A glutamate sits in a loop of 5-hydroxyisourate hydrolase, offering a negative charge amid strands and loops of mixed polar and hydrophobic character. The binder modelled against this surface is a nanobody of 124 residues. All structures here are computed rather than measured, as is every verdict on whether a change strengthens, weakens or spares binding.

Target sequence: MADGNGERSHITTHILDTGTGRPASGVKATLEAKTASGWQEIGSGSTDADGRIKNLGPVQVEAGRYRISFETGGYFGKQGTESFFPAVSIDFFVNDVDEHYHVPLLISPFAYSTYRGS

Starting nanobody: EVQLVESGGGLVQPGGSLRLSCAASGFTFLLYGMSWVRQAPGKGLEWIGRINMSEEAKYNPSLKSLVTISRDNSKNTLYLQMNSLRAEDTATYYCAKSRPVGGYSTGINYLDYWGQGTTVTVSS

The two are predicted to dock like this:
């Protein structure tokens, strides 16, 4: 958690490969906001060695509907692992802008799960 | 740096209409709520309304029938349409950027950047 030493994205994620028990490195993710004109990209990045993305998006966002899309198929493909999902997209709300929103992703070749973390 | 530049002010006769514009730069316009505020000569600040990133607008109830706020995210521009203007609508009109807020926000407490204002005079 950024504790006054720098800006942190209002929305964060962490990807764990449950098949290996290790963080999923090199997964491209795109963060979008739903506007009156449709989905607008507001940030992107790839996971680091710890499975996290620094500077995924803005430090502060408006209340609204957001979506993170993850290129999980590419991750497994680089390992030579057959997988079912080419990508994972997760819709969620930001309703209280004073809260932090952490949206982790747990992946394996044929399953995934997500939850609101902390 | 955040910049907000209002335009479209001037002299208008009572009963007339006027559209003000606010050109925004230095931030990702479509991600922020924007507000209009006015100040009549010798008076305090009066919040007019706010429009969010979904283009939903909320208005000061006393002004709701007189004004319409809109935005054009492709041009980074905020608009204020005013109709049936009266002498008491003479004021300097300011465009302001909100810091992010949840849902509805009234008043000026969440406005972090302001333009220089444009003056509207309603007079014969």

Numbering runs sequentially along each chain and follows no antibody scheme. The glutamate, target Glu62, initially pairs with binder Arg50 in CDR2, while CDR1 rests on the target's strands and CDR3 on the loop just before the glutamate. Each candidate derives from the best design so far, at first the starting nanobody.

The first candidate, Arg50→Tyr, replaces the CDR2 arginine that forms a salt bridge with target Glu62. The model predicts impaired binding, so the starting design stands. No reliable bound structure emerges, but the likely cost is charge: tyrosine can donate a hydrogen bond yet cannot form an ion pair with a carboxylate.

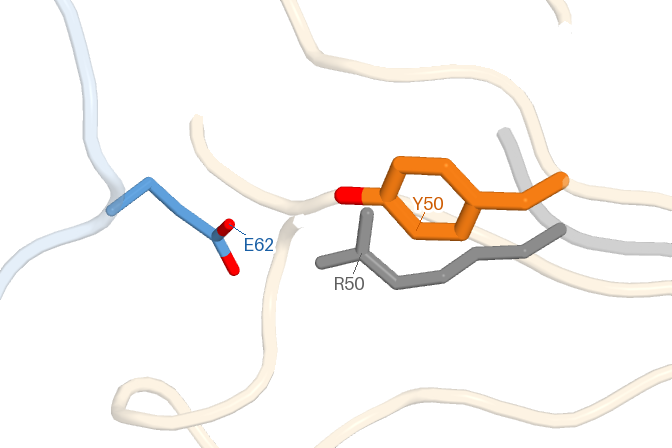
Arg50→Tyr beside target Glu62, with the old side chain gray, the new one orange and the target blue. Dashes in these pictures mark polar contacts in a single prediction; the text follows the consensus of the predictions, so the two can differ.

Gly33→Lys/Arg99→Glu/Pro100→Asn alters two binder residues that graze target Glu62 and a CDR3 proline that lies against target Gln60 and Val61. The combination is expected to weaken binding greatly and is set aside. Its contacts are uncertain. The added glutamate may repel Glu62, or the proline's packing may be missed, but these effects cannot be separated.

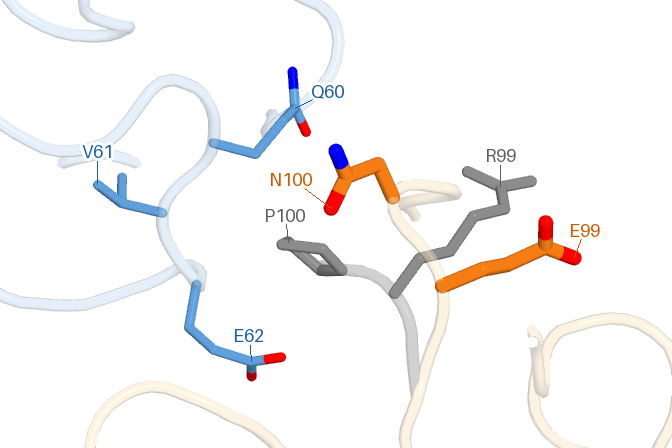
Pro100→Asn and Arg99→Glu, overlaid on the earlier pose, with target Gln60, Val61 and Glu62.

Arg50→His puts an imidazole in place of the salt-bridge partner of target Glu62. Checked in silico, it looks like a step down, and arginine stays. The binder cannot be placed with confidence. Histidine is shorter and mostly uncharged at neutral pH, so, like tyrosine, it probably fails to supply the ion pair.

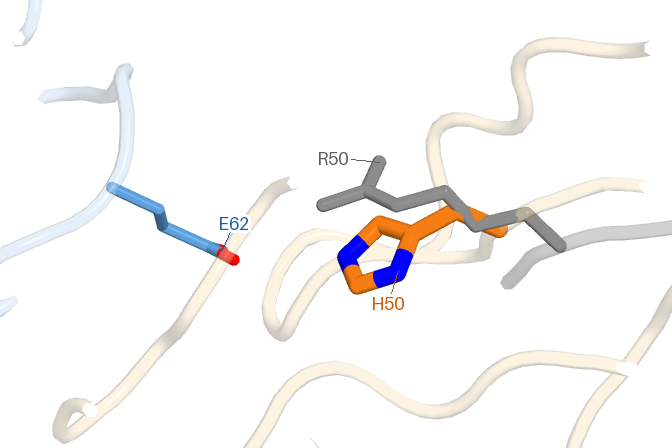
Arg50→His beside target Glu62.

Val101→Pro changes a CDR3 residue in light contact with target Glu62, Ala63 and Val97. Introducing it lowers the predicted affinity sharply, and valine is retained. The new geometry is unresolved, but proline removes the backbone NH and restricts the chain's angles, which may distort the loop where it meets the target.

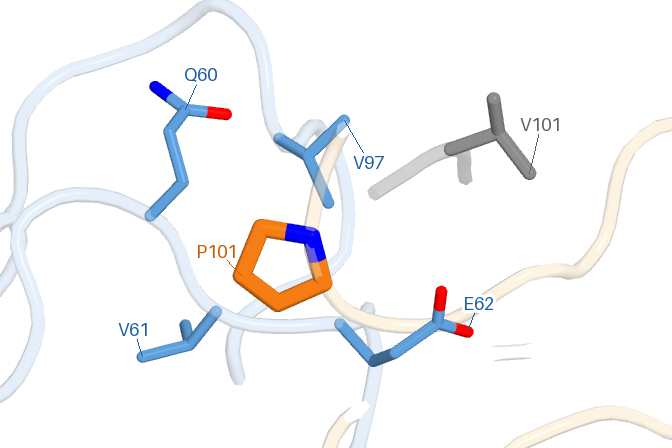
Val101→Pro, overlaid on the earlier pose, with target Gln60, Val61, Glu62 and Val97.

In Asn52→Arg/Met53→His/Asn109→Ser, the outgoing methionine nestles against target Glu62 and Tyr66, whereas binder Asn52 only brushes Glu62 and Asn109 has no lasting contact. According to the structural model, binding decreases steeply, and the candidate is dropped without a dependable pose. Trading a flexible hydrophobic chain for a polar ring could be responsible, as could crowding by the arginine.

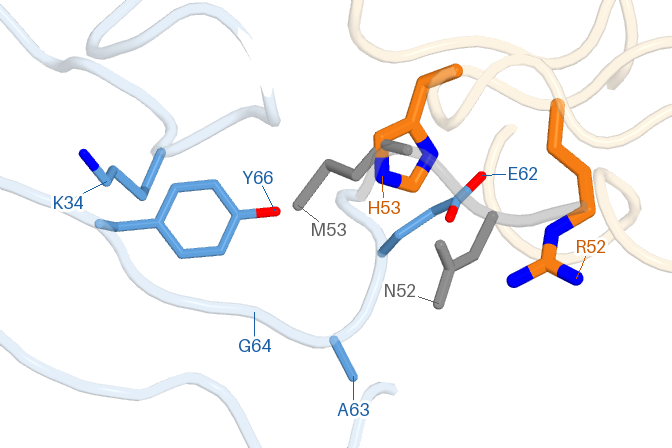
Met53→His and Asn52→Arg among target Lys34, Glu62, Ala63, Gly64 and Tyr66.

Modelled next is Leu31→Gln, at a CDR1 leucine that leans on target Ile42. It appears to impair binding severely, so leucine remains. Although the glutamine's contacts cannot be assigned, the two side chains are similar in size, suggesting that the isoleucine needs a hydrophobic partner.

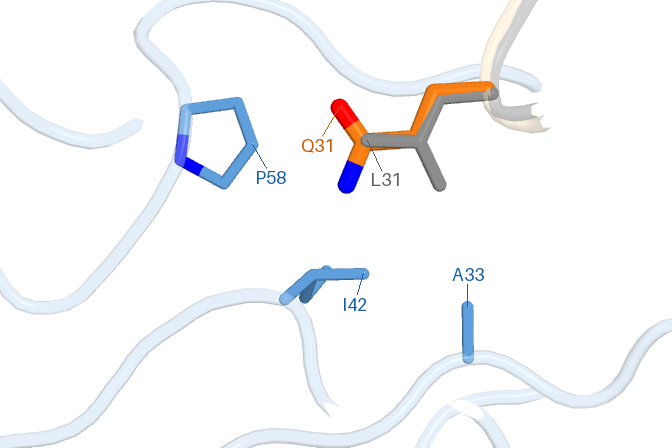
Leu31→Gln, overlaid on the earlier pose, with target Ala33, Ile42 and Pro58.

Pro100→Val exchanges only the CDR3 ring that covers target Gln60 and Val61. The model's verdict is weaker binding, and proline is kept. No trustworthy arrangement is found. Since valine is also nonpolar, proline probably contributes through its shape or its restraint of the backbone.

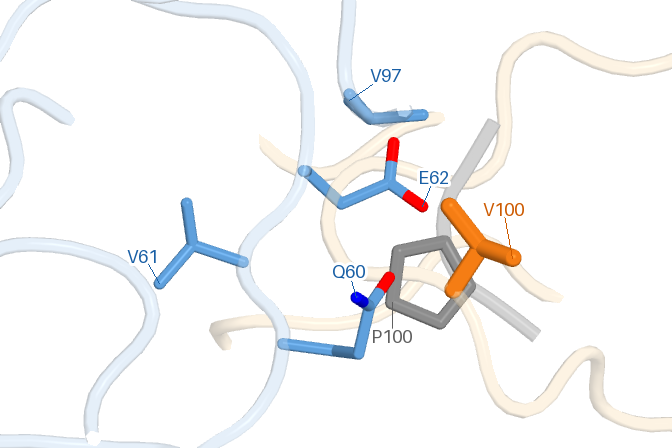
Pro100→Val, overlaid on the earlier pose, with target Gln60, Val61, Glu62 and Val97.

Gly103→Gln adds a side chain where CDR3 just reaches target Ala63. It is expected to improve binding, and this candidate becomes the best design so far. The glutamine lightly touches both Ala63 and target Asn95. It may extend the interface along this polar loop, though such faint contacts explain little.

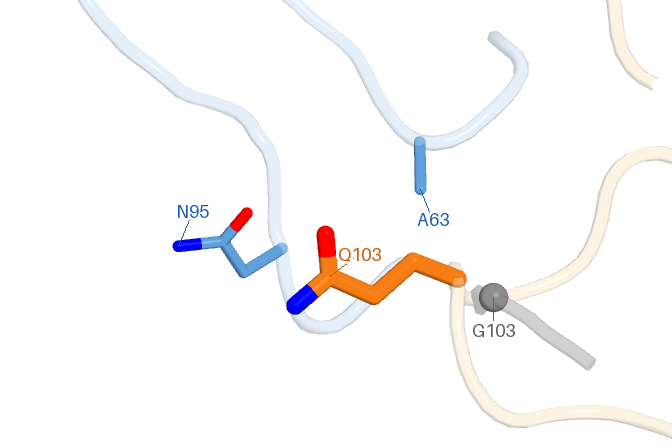
Gly103→Gln with target Ala63 and Asn95.

Gly33→Asn/Met53→Gln/Pro100→Ser spans all three CDRs. The glycine skims target Glu62, the methionine rests on Glu62 and now shares a backbone hydrogen bond with target Ala36, and the proline lies along target Gln60, Val61 and Glu62. In silico, this looks like a major setback, and it is discarded. No clear pose results; turning two nonpolar contact residues polar is a plausible cause, but no replacement is isolated.

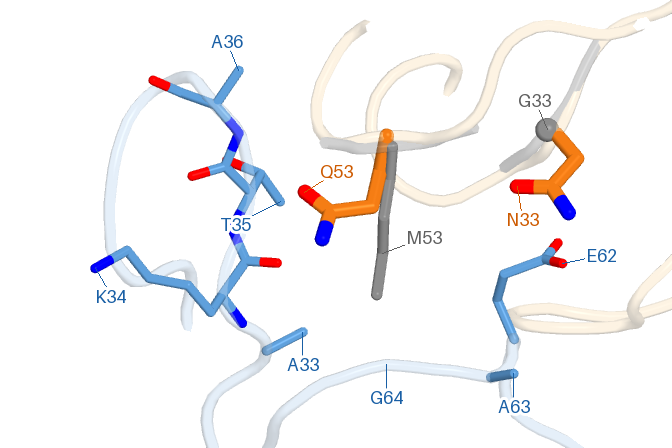
Met53→Gln and Gly33→Asn, overlaid on the earlier pose, with target Ala33 to Ala36 and Glu62 to Gly64.

Leu30→Asn/Pro100→Gln/Gln103→Lys replaces a CDR1 leucine set against target Thr35 and Gln40, the proline along target Gln60 to Glu62, and the glutamine near target Ala63 and Asn95. Introducing the set greatly lowers the computed affinity, and it is not adopted. Its contacts are unknown. The loss agrees with the other replacements of the proline, although all three changes may contribute.

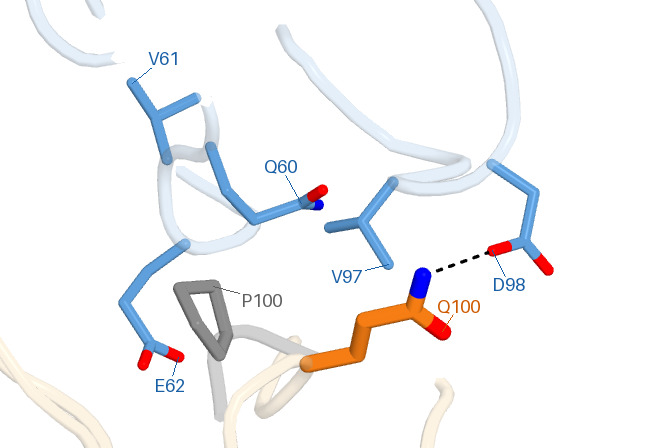
Pro100→Gln with target Gln60, Val61, Glu62, Val97 and Asp98.

Gly33→Asn/Arg50→Asn/Gln103→Trp changes the glycine bordering target Glu62, the arginine paired with it, and the glutamine that grazes target Ala63 and Asn95. According to the model, binding falls markedly, so none is carried forward. Without a credible pose, the missing salt bridge is a reasonable suspect, perhaps compounded by added bulk at the other positions.

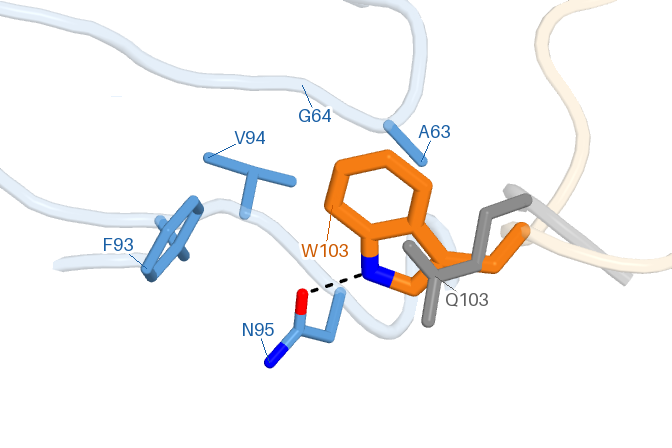
Gln103→Trp with target Ala63, Gly64, Phe93, Val94 and Asn95.

The replacement modelled in this case is Arg99→Thr, at a CDR3 residue with no persistent target contact in the best design so far. It appears to impair binding heavily and is rejected. The variant has no well-defined placement, and contacts do not explain the result. Arginine may support the loop's shape or favorable electrostatics, either of which would also fit the earlier candidate with glutamate here.

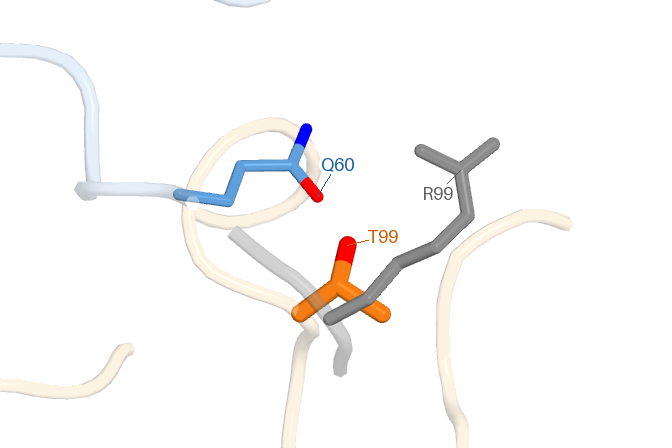
Arg99→Thr, overlaid on the earlier pose, with target Gln60.

Leu30→Val/Gly102→Ser/Tyr104→Gly shortens the leucine on target Thr35 and Gln40, replaces a glycine that skims target Ala63, Asn95 and Val97, and removes a tyrosine lacking any stable target contact. The model predicts improved binding, making this the best design so far. The valine keeps Thr35, the serine hydrogen-bonds to target Asp96 and the backbone of Val97, and position 104 stays unengaged. Elsewhere, binder Met53 gains packing against target Ala33, and binder Gln103 forms a backbone-to-backbone hydrogen bond with Asn95. CDR3 seems better seated, though the credit belongs to the replacements jointly.

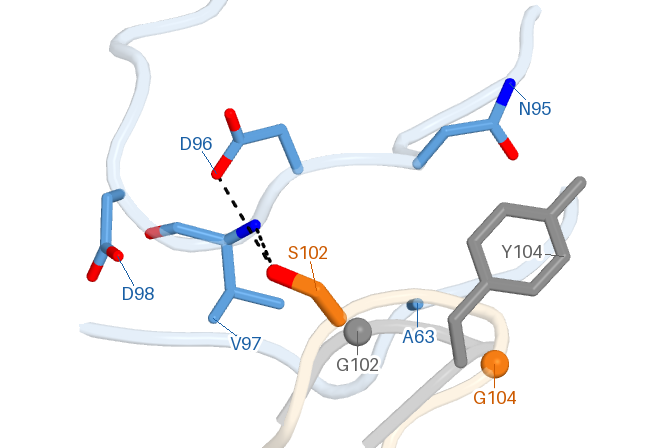
Gly102→Ser and Tyr104→Gly with target Ala63, Asn95, Asp96, Val97 and Asp98.

Glu55→Gly removes a CDR2 side chain that presses on target Ala36. It is expected to improve binding greatly and is carried forward. The glycine hardly meets Ala36, but binder Asn73, in the framework, now packs against target Ser37. Removing a carboxylate with no evident charge partner may reduce a desolvation penalty, or glycine's small size and flexibility may let the surfaces approach.

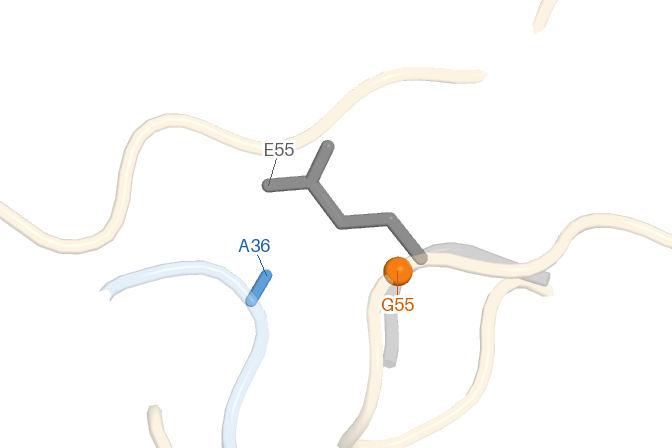
Glu55→Gly beside target Ala36.

Ser54→Ala takes the hydroxyl from a CDR2 residue in glancing contact with target Lys34, Thr35 and Ala36. Checked in silico, it appears to make little difference, and serine stays. Alanine makes the same faint contacts, suggesting that the hydroxyl adds little.

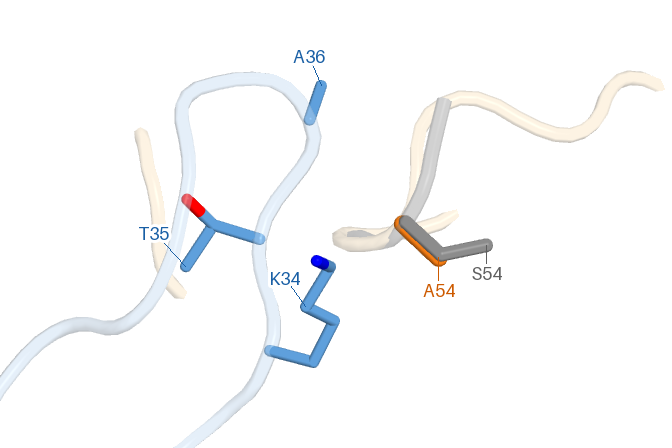
Ser54→Ala with target Lys34, Thr35 and Ala36.

The best design overall carries Leu30→Val/Glu55→Gly/Gly102→Ser/Gly103→Gln/Tyr104→Gly. It is predicted to bind far better than the starting nanobody, and its interface is modelled with confidence.

Final nanobody: EVQLVESGGGLVQPGGSLRLSCAASGFTFVLYGMSWVRQAPGKGLEWIGRINMSGEAKYNPSLKSLVTISRDNSKNTLYLQMNSLRAEDTATYYCAKSRPVSQGSTGINYLDYWGQGTTVTVSS

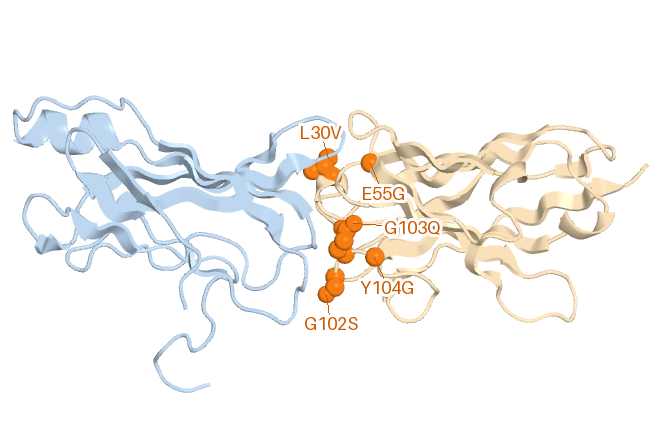
The whole final complex, with the target pale blue, the binder pale orange and side chains that differ from the start as orange spheres.

Against this target, the predictions favor a salt bridge surrounded by nonpolar packing. Binder position 50 prefers the long, positive arginine opposite target Glu62, position 31 a hydrophobic leucine against target Ile42 and Gln40, and position 100 a proline over target Gln60 and Val61. Single replacements support each of these preferences. Binder Met53 spreads across target Ala33, Thr35, Glu62 and Tyr66 while its backbone bonds to that of Ala36, and binder Val30 covers target Thr35 and Gln40. Nonpolar side chains seem suitable at both positions, although neither is varied alone.

Along CDR3, the favored design relies on hydrogen bonds involving the backbone: binder Val101 with target Glu62 and Ala63, the small, polar Ser102 with target Val97, and Gln103 with target Asn95. At the CDR2 edge, the predictions favor glycine over glutamate at position 55, with framework Asn73 hydrogen-bonding to target Ser37, while position 54 accepts serine or alanine. They argue against removing the charge at binder position 50, making the hydrophobic contacts polar, replacing Pro100, introducing proline at 101, and treating Arg99 as dispensable merely because it lacks a steady contact with the target.